Biochemist: A phenylalanine lies among the strands of this site, near a tyrosine and several basic side chains. The target is an Ignavibacteriota secretion system C-terminal sorting domain-containing protein, and the binder is an antibody Fv, numbered sequentially along each chain.

Target: MKFYLEQNYPNPFNPSTTIEYKIPDDSFVSLIVYDILGREVKTLVNQQQKPGSYKVLMDGGSLASGTYFYRINYGNKIISRKMLLIK

Starting Fv: VH: EVQLVQSGAEVKKPGESLKISCKGSGYTSTFYNDGWVRQMPGKGLEWMGVIHFEFSATRYSPSFQGQVTISADKSISTAYLQWSSLKASDTAMYYCARQEFPDEPSPSYRVKDVWGKGTTVTVSS VL: QSVLTQPPSASGTPGQRVTISCSGSSSNIGANSVYWYQQLPGTAPKLFIYRGKPASSGVPDRFSGSKSGTSASLAISGLRSEDEADYYCAAIDDSIGIRVFGTGTKVTVL

Backbone model:
Amino acid sequence: MKFYLEQNYPNPFNPSTTIEYKIPDDSFVSLIVYDILGREVKTLVNQQQKPGSYKVLMDGGSLASGTYFYRINYGNKIISRKMLLIK
Amino acid sequence: EVQLVQSGAEVKKPGESLKISCKGSGYTSTFYNDGWVRQMPGKGLEWMGVIHFEFSATRYSPSFQGQVTISADKSISTAYLQWSSLKASDTAMYYCARQEFPDEPSPSYRVKDVWGKGTTVTVSS
Amino acid sequence: QSVLTQPPSASGTPGQRVTISCSGSSSNIGANSVYWYQQLPGTAPKLFIYRGKPASSGVPDRFSGSKSGTSASLAISGLRSEDEADYYCAAIDDSIGIRVFGTGTKVTVL
Repeated sequence: MKFYLEQNYPNPFNPSTTIEYKIPDDSFVSLIVYDILGREVKTLVNQQQKPGSYKVLMDGGSLASGTYFYRINYGNKIISRKMLLIK
Repeated sequence: EVQLVQSGAEVKKPGESLKISCKGSGYTSTFYNDGWVRQMPGKGLEWMGVIHFEFSATRYSPSFQGQVTISADKSISTAYLQWSSLKASDTAMYYCARQEFPDEPSPSYRVKDVWGKGTTVTVSS
Repeated sequence: QSVLTQPPSASGTPGQRVTISCSGSSSNIGANSVYWYQQLPGTAPKLFIYRGKPASSGVPDRFSGSKSGTSASLAISGLRSEDEADYYCAAIDDSIGIRVFGTGTKVTVL
């Protein structure tokens, strides 16, 4: 199993989307959503996780329409992706 | 160690174009933004806009929307500020500032915010 | 563009406590964390205070910040001659989606 971060679906989204990722080993995982200004607007995952495939709901109901970034840290390996909220 | 090196001073005439640069060294990631800040002679600081390096996503202050172009070339860790037609009122010091996004939620009050030394732009007829 | 309002100057003698106010609105200081920058003459600004605390290990502990409602304050305890500089507050303004600076305060050590 390979460490991987999927593009969110649906994208664009309103107000919710699903983010899927894959963890090959036991590790501490963080999945954080940022705006373009660098503010952390949501923490979706911040815990130890076992190997597997994961799906996480991103609820943008409290957020303004715009471009957001989600970034996963698995150990010291990082993948980032862009998502578009259109309300 | 993270450093931002800005391009050299510019002396221009009204109507000329200009593109100034801000090159980062010591970075291994593109997950940060670069902001551009104007300081007119004897005046305070003004945020002009910001670009997220990873995705080239931009946000401009309303006062500068349509007045300048912010861009980046992540292959050389360089951000740009560009005018298509300079005015005498563009005479100022221009700083770039880089803020890295944290990798995890943190209670730390430590923030990595690095500034270049500035580029002086003089526009006179 | 929204602007945070600061007094144009402040002064003190060595060893005094000096405070600098920063007045904003519900869309900036009221909603978001406050930055404080020091700009020594002829140099680039440096981030000194973020969320009321020194932003890096190079910032003396005698600098601190606070906020209440839509206003913020920078405090310098034990004022020293090297603290003579311009100081700017800043915050993200949610109505424009970017940081805005304060008008700046020149601190003079008498």

Structural biologist: That phenylalanine is target Phe69, and the site extends to the target's Ile36 to Glu40 loop. All structures and binding changes here are computed, not measured.

Biochemist: If I introduce heavy-chain Phe31Leu and light-chain Ile92Val, does binding go down?

Structural biologist: Yes, predicted binding drops sharply. Originally, heavy-chain Phe31 rests against target Tyr34, Phe69, Arg71 and Ser80, and light-chain Ile92 against target Leu37 and Arg39. Both shrink, possibly loosening the fit, but the variant cannot be placed reliably.

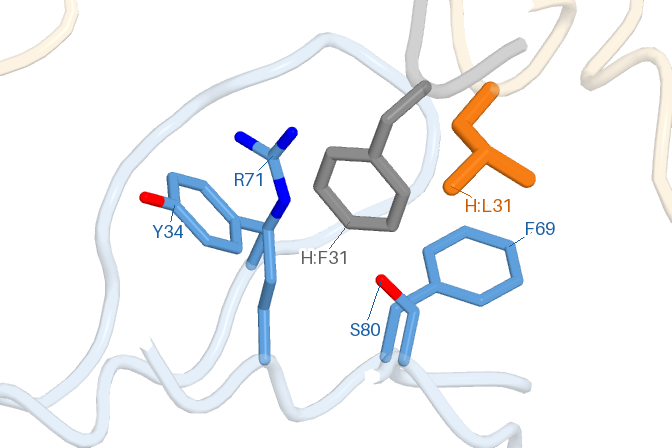
Heavy-chain Phe31Leu overlaid on the earlier pose near target Tyr34, Phe69 and Arg71, with the old side chain gray, the new orange and the target blue. These views use one predicted model apiece and draw its polar contacts as dashes; some don't hold up in repeat predictions, and the text doesn't count them.

Biochemist: Do heavy-chain Ser56Gly and Ala57Asp make a weaker binder?

Structural biologist: Much stronger, the prediction says, so this becomes the running best. In CDR-H2, position 57 keeps target Phe69, leaves Ile36 and gains a salt bridge to Lys82. That charge pairing probably helps, though Gly56, which like the serine makes no stable contact, may add flexibility.

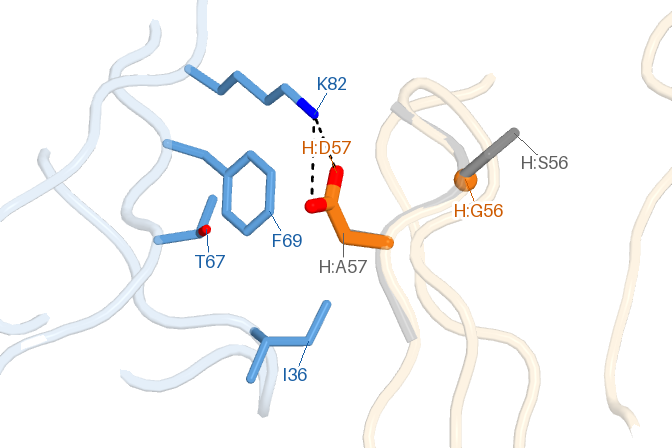
Heavy-chain Ser56Gly and Ala57Asp near target Ile36, Phe69 and Lys82.

Biochemist: Tell me if heavy-chain Phe31Leu and Phe101Trp with light-chain Ile98Val compromise binding.

Structural biologist: Yes, severely in the model. Heavy-chain Leu31 loses target Tyr34 and Phe69, while Trp101 in CDR-H3 spreads from target Tyr34 and Gly38 onto Ile36, Leu37 and Phe69. Light-chain 98 still just grazes target Leu37. Broader contact need not mean better fit.

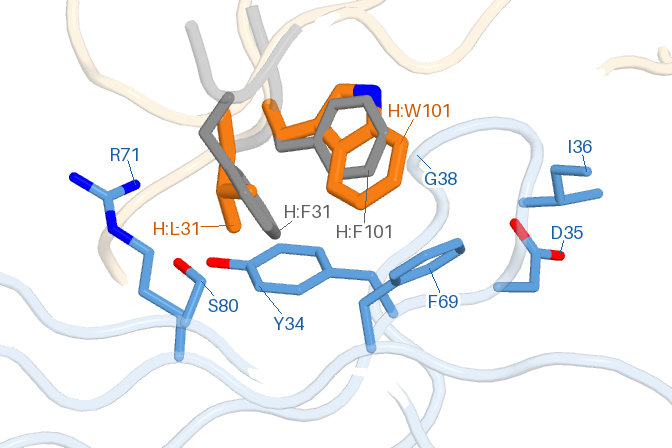
Heavy-chain Phe31Leu and Phe101Trp near target Tyr34, Ile36 and Phe69.

Biochemist: How would you classify binding with light-chain Ile92Met and Gly97Arg?

Structural biologist: Greatly decreased, as predicted against the running best. In CDR-L3, Met92 retains target Leu37 and Arg39, and Arg97 only brushes target Leu37 and Ser65. These contacts leave the drop unexplained.

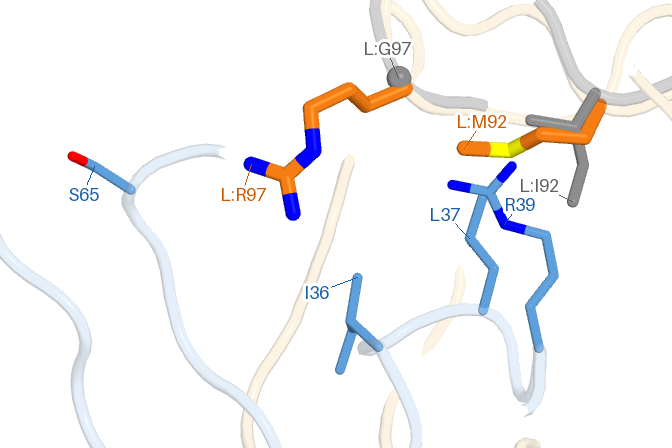
Light-chain Ile92Met and Gly97Arg near target Leu37, Arg39 and Ser65.

Biochemist: With heavy-chain Phe31Ile and light-chain Arg99Tyr, does binding fall?

Structural biologist: No, predicted binding holds about steady, and the running best stays. Heavy-chain Ile31 keeps only target Arg71, and light-chain 99 still skims target Leu37. New hydrogen bonds may compensate, from heavy-chain Asn33 to target Leu37's backbone and from heavy-chain Ser106's backbone to target Glu40.

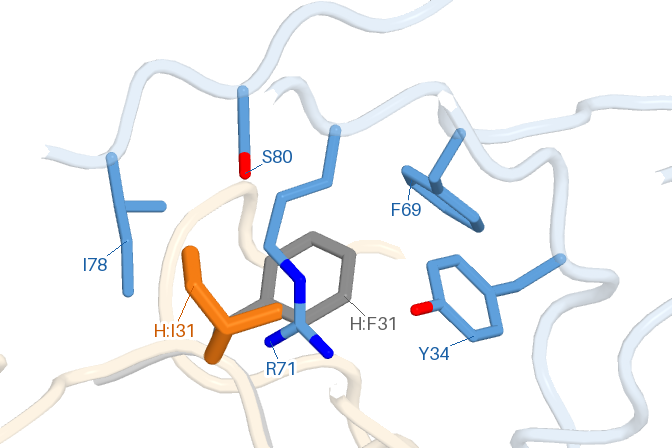
Heavy-chain Phe31Ile near target Tyr34, Phe69 and Arg71.

Biochemist: I wonder whether heavy-chain Val111Leu and light-chain Ile96Leu weaken the binder.

Structural biologist: It is predicted to be stronger, in fact, and both carry forward. Neither position touches the target consistently before or after, so any effect is presumably indirect, perhaps through the shapes of CDR-H3 and CDR-L3.

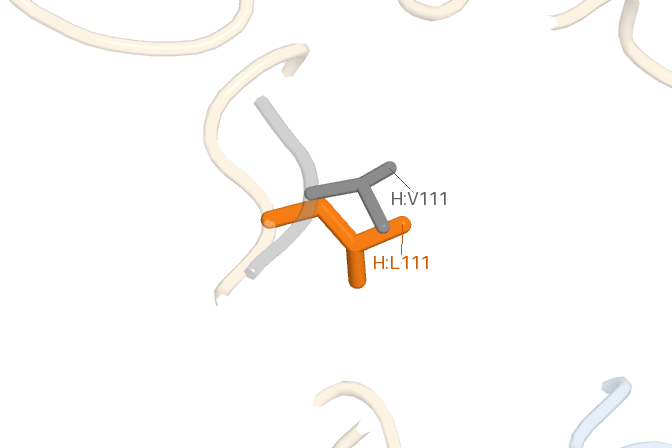
Heavy-chain Val111Leu, with no target residue close enough to draw.

Biochemist: Do heavy-chain His52Ile and Phe101Gln compromise binding?

Structural biologist: Yes, modelled binding suffers. Position 52 keeps target Phe69 and adds Ile36. Gln101 stays on target Tyr34 and now hydrogen-bonds to Gly38's backbone. However, heavy-chain Asn33 and Pro102 lose their hydrogen bonds to target Ile36 and Tyr34, which may outweigh those gains.

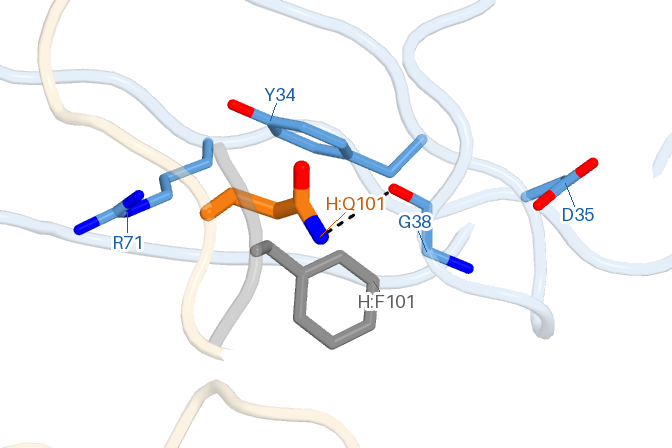
Heavy-chain Phe101Gln near target Tyr34, Gly38 and Arg71.

Biochemist: Classify the effect of heavy-chain Phe55Leu and Ser106Gln on binding.

Structural biologist: A large predicted decrease. Phe55 in CDR-H2 covers target Phe69, Ser80, Arg81 and Lys82, whereas leucine reaches only Phe69, and heavy-chain Phe31 also slips off Phe69. Position 106 remains marginal at target Glu40, so I suspect the loss of the broad, flat ring.

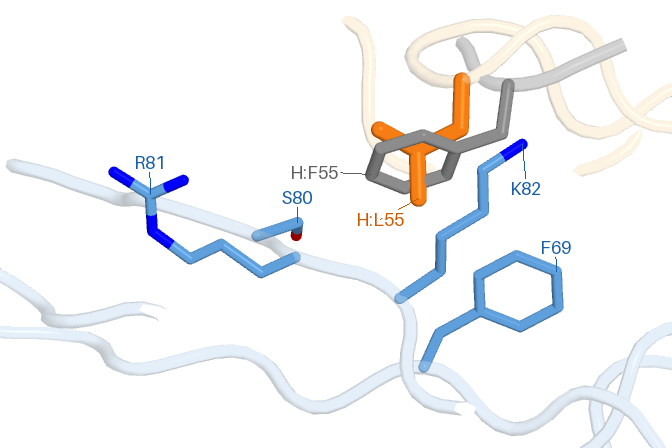
Heavy-chain Phe55Leu near target Phe69, Ser80, Arg81 and Lys82.

Biochemist: If I introduce heavy-chain Phe31Asp and Ser106Asn with light-chain Gly97Leu, does binding go down?

Structural biologist: No, computed binding is roughly level, and the running best stands. Heavy-chain Asp31 trades ring packing for a salt bridge to target Arg71 and a hydrogen bond to Ser80. Heavy-chain Asn106 leaves target Glu40, while light-chain Leu97 settles against target Leu37. These gains may offset the missing ring.

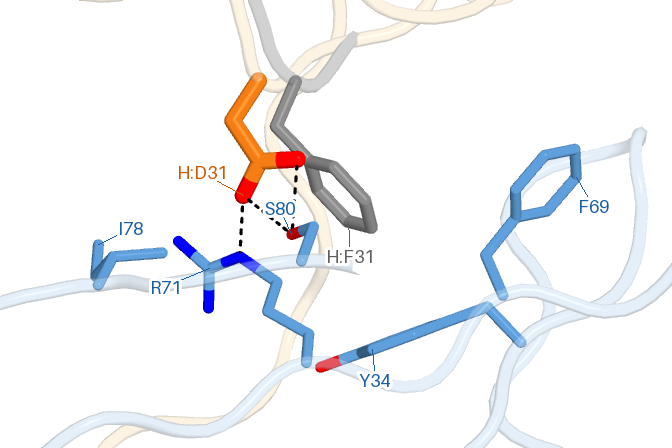
Heavy-chain Phe31Asp near target Phe69, Arg71 and Ser80.

Biochemist: Would heavy-chain Asp57Ile and Gln99Met give a weaker binder?

Structural biologist: Yes, far weaker in the prediction. Ile57 meets target Thr67 and Phe69 but cannot pair with Lys82, a likely cost. Met99 loses glutamine's faint touch on target Leu37, and heavy-chain framework Trp47 also leaves that leucine.

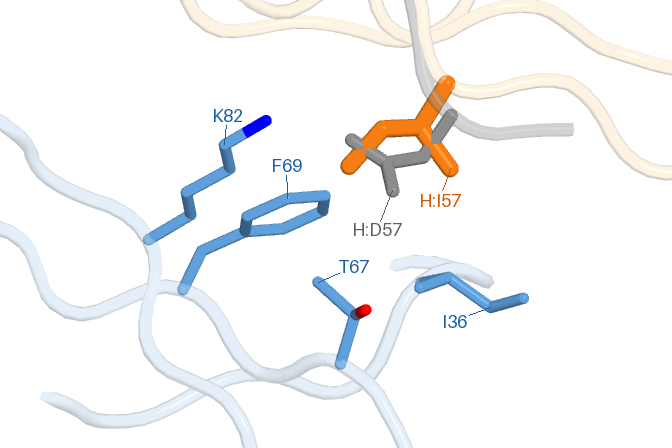
Heavy-chain Asp57Ile near target Thr67, Phe69 and Lys82.

Biochemist: Tell me if heavy-chain Ser29Asp, Asn33Trp and Phe101Pro compromise binding.

Structural biologist: They don't; they strengthen predicted binding and give a new running best. In CDR-H1, position 29 goes from no stable contact to a salt bridge with target Arg71, which heavy-chain Asp103 releases. Trp33 keeps asparagine's hydrogen bond to target Ile36's backbone, adds one to Asp35's, and lies against Tyr34 and Gly38. Pro101 keeps target Tyr34 and trades Gly38 for Arg71, while heavy-chain Gln99 now bonds to target Gly38's backbone. The small proline may make room for tryptophan, but no change is isolated.

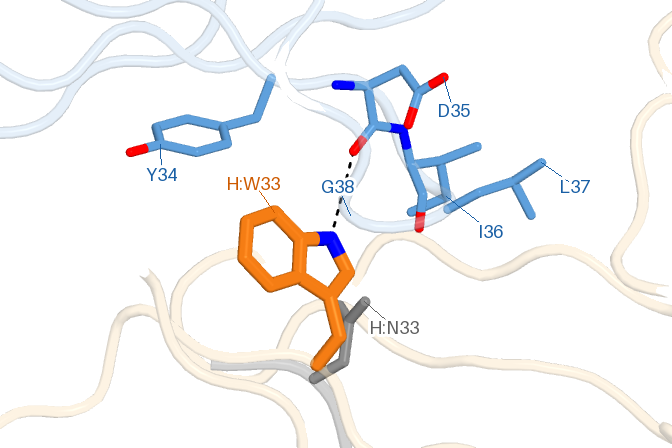
Heavy-chain Asn33Trp near target Tyr34, Asp35, Ile36 and Gly38.

Biochemist: With heavy-chain His52Phe and Phe55Arg, is binding increased, decreased or unchanged?

Structural biologist: Heavily decreased in the prediction, with no trustworthy pose. Both original rings lean on target Phe69. Arginine would bring positive charge near target Arg81 and Lys82, and phenylalanine might crowd position 52, but both ideas are conjecture.

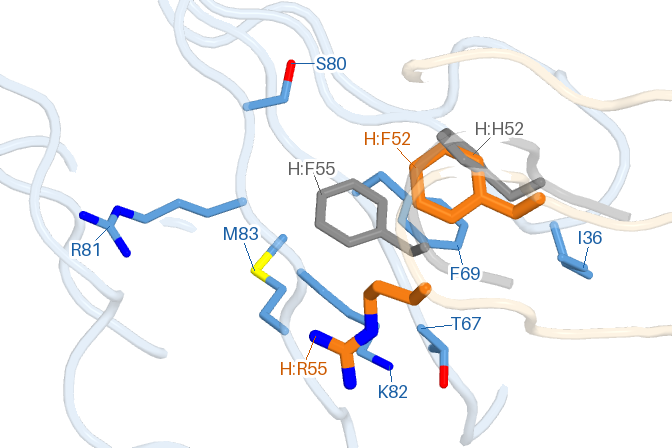
Heavy-chain His52Phe and Phe55Arg overlaid on the earlier pose near target Phe69, Arg81 and Lys82.

Biochemist: Does binding drop with heavy-chain Phe55Lys and Ser106Lys plus light-chain Gly97Trp?

Structural biologist: Yes, steeply as modelled, and the placement is uncertain. The changes remove the heavy-chain Phe55 ring and the Ser106 hydroxyl, by now hydrogen-bonded to target Glu40, and add light-chain bulk near target Leu37. The lost ring is a recurring suspect.

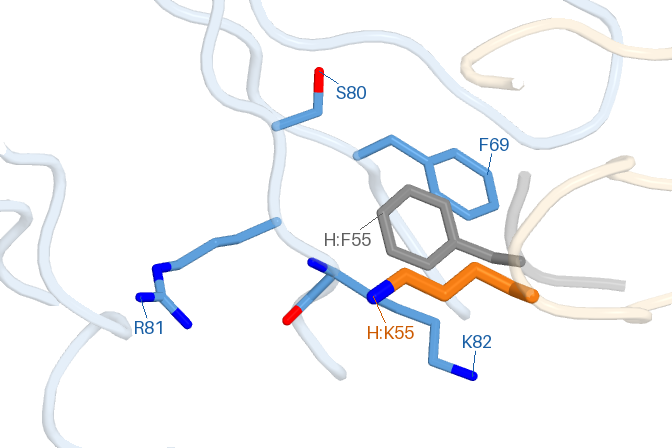
Heavy-chain Phe55Lys overlaid on the earlier pose near target Phe69, Arg81 and Lys82.

Biochemist: Is the binder weaker with heavy-chain Pro101Phe and Ser106Thr plus light-chain Arg99Leu?

Structural biologist: Yes, predicted to be weaker. Heavy-chain 101 moves from target Tyr34 and Arg71 to Arg39, pairing backbones with Gly38 and Glu40. Hydrogen bonds disappear from heavy-chain 106 to target Glu40, light-chain 99 to target Leu37's backbone, and heavy-chain Trp33 and Gln99 to target Asp35 and Gly38. That disrupted network plausibly accounts for it.

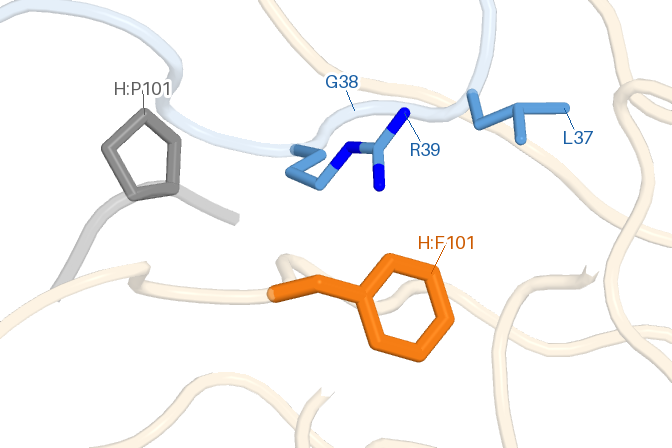
Heavy-chain Pro101Phe near target Leu37, Gly38 and Arg39, with the old binder overlaid on the new pose.

Biochemist: Do heavy-chain Phe31Tyr and Asp57Ala with light-chain Arg99Glu compromise binding?

Structural biologist: Yes, computed binding declines. Heavy-chain Tyr31 leaves target Tyr34, Phe69 and Arg71 for Ile78 and Ile79, keeping Ser80. The salt bridges from heavy-chain 57 to target Lys82 and heavy-chain Asp29 to target Arg71 vanish, as does light-chain 99's bond to target Leu37. Any of these could contribute.

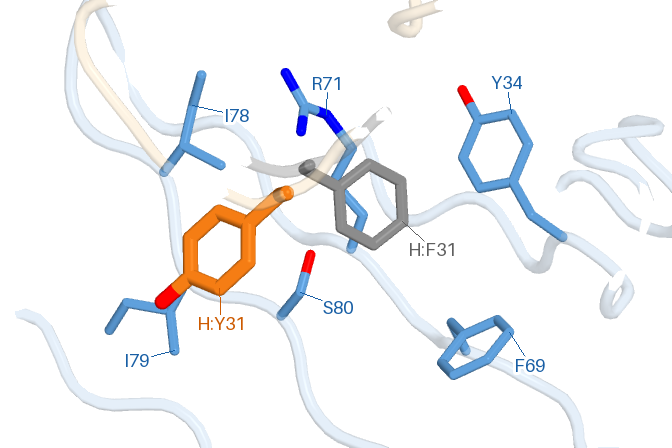
Heavy-chain Phe31Tyr near target Phe69, Ile78, Ile79 and Ser80.

Biochemist: Which design is best overall?

Structural biologist: The one with heavy-chain Ser29Asp, Asn33Trp, Ser56Gly, Ala57Asp, Phe101Pro and Val111Leu, and light-chain Ile96Leu. Its interface is confidently modelled, and its predicted binding far exceeds the start's.

Final Fv: VH: EVQLVQSGAEVKKPGESLKISCKGSGYTDTFYWDGWVRQMPGKGLEWMGVIHFEFGDTRYSPSFQGQVTISADKSISTAYLQWSSLKASDTAMYYCARQEPPDEPSPSYRLKDVWGKGTTVTVSS VL: QSVLTQPPSASGTPGQRVTISCSGSSSNIGANSVYWYQQLPGTAPKLFIYRGKPASSGVPDRFSGSKSGTSASLAISGLRSEDEADYYCAAIDDSLGIRVFGTGTKVTVL

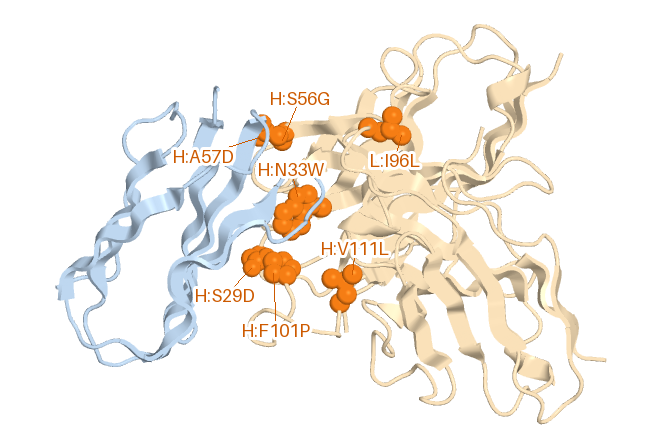
The final complex, target pale blue and binder pale orange, with changed side chains as orange spheres.

Biochemist: What does this target want from a binder?

Structural biologist: The predictions favor aromatic packing flanked by acids, though changes always come in groups. Heavy-chain Phe55 and His52 cover target Phe69, while heavy-chain Asp57 and Asp29 pair with target Lys82 and Arg71. Heavy-chain Trp33 and a compact Pro101 suit target Tyr34. Heavy-chain Phe31 fits nearby, although variants with isoleucine or aspartate hold level.

At the target's loop, they favor hydrogen-bond donors toward the backbone, such as heavy-chain Trp33 and Gln99 and light-chain Arg99. Light-chain Ile92 packs against target Leu37, and light-chain Asp94 balances target Arg39.

They argue against leucine or positive charge at heavy-chain 55, removing the acid at heavy-chain 57, leucine at heavy-chain 31, and valine or methionine at light-chain 92.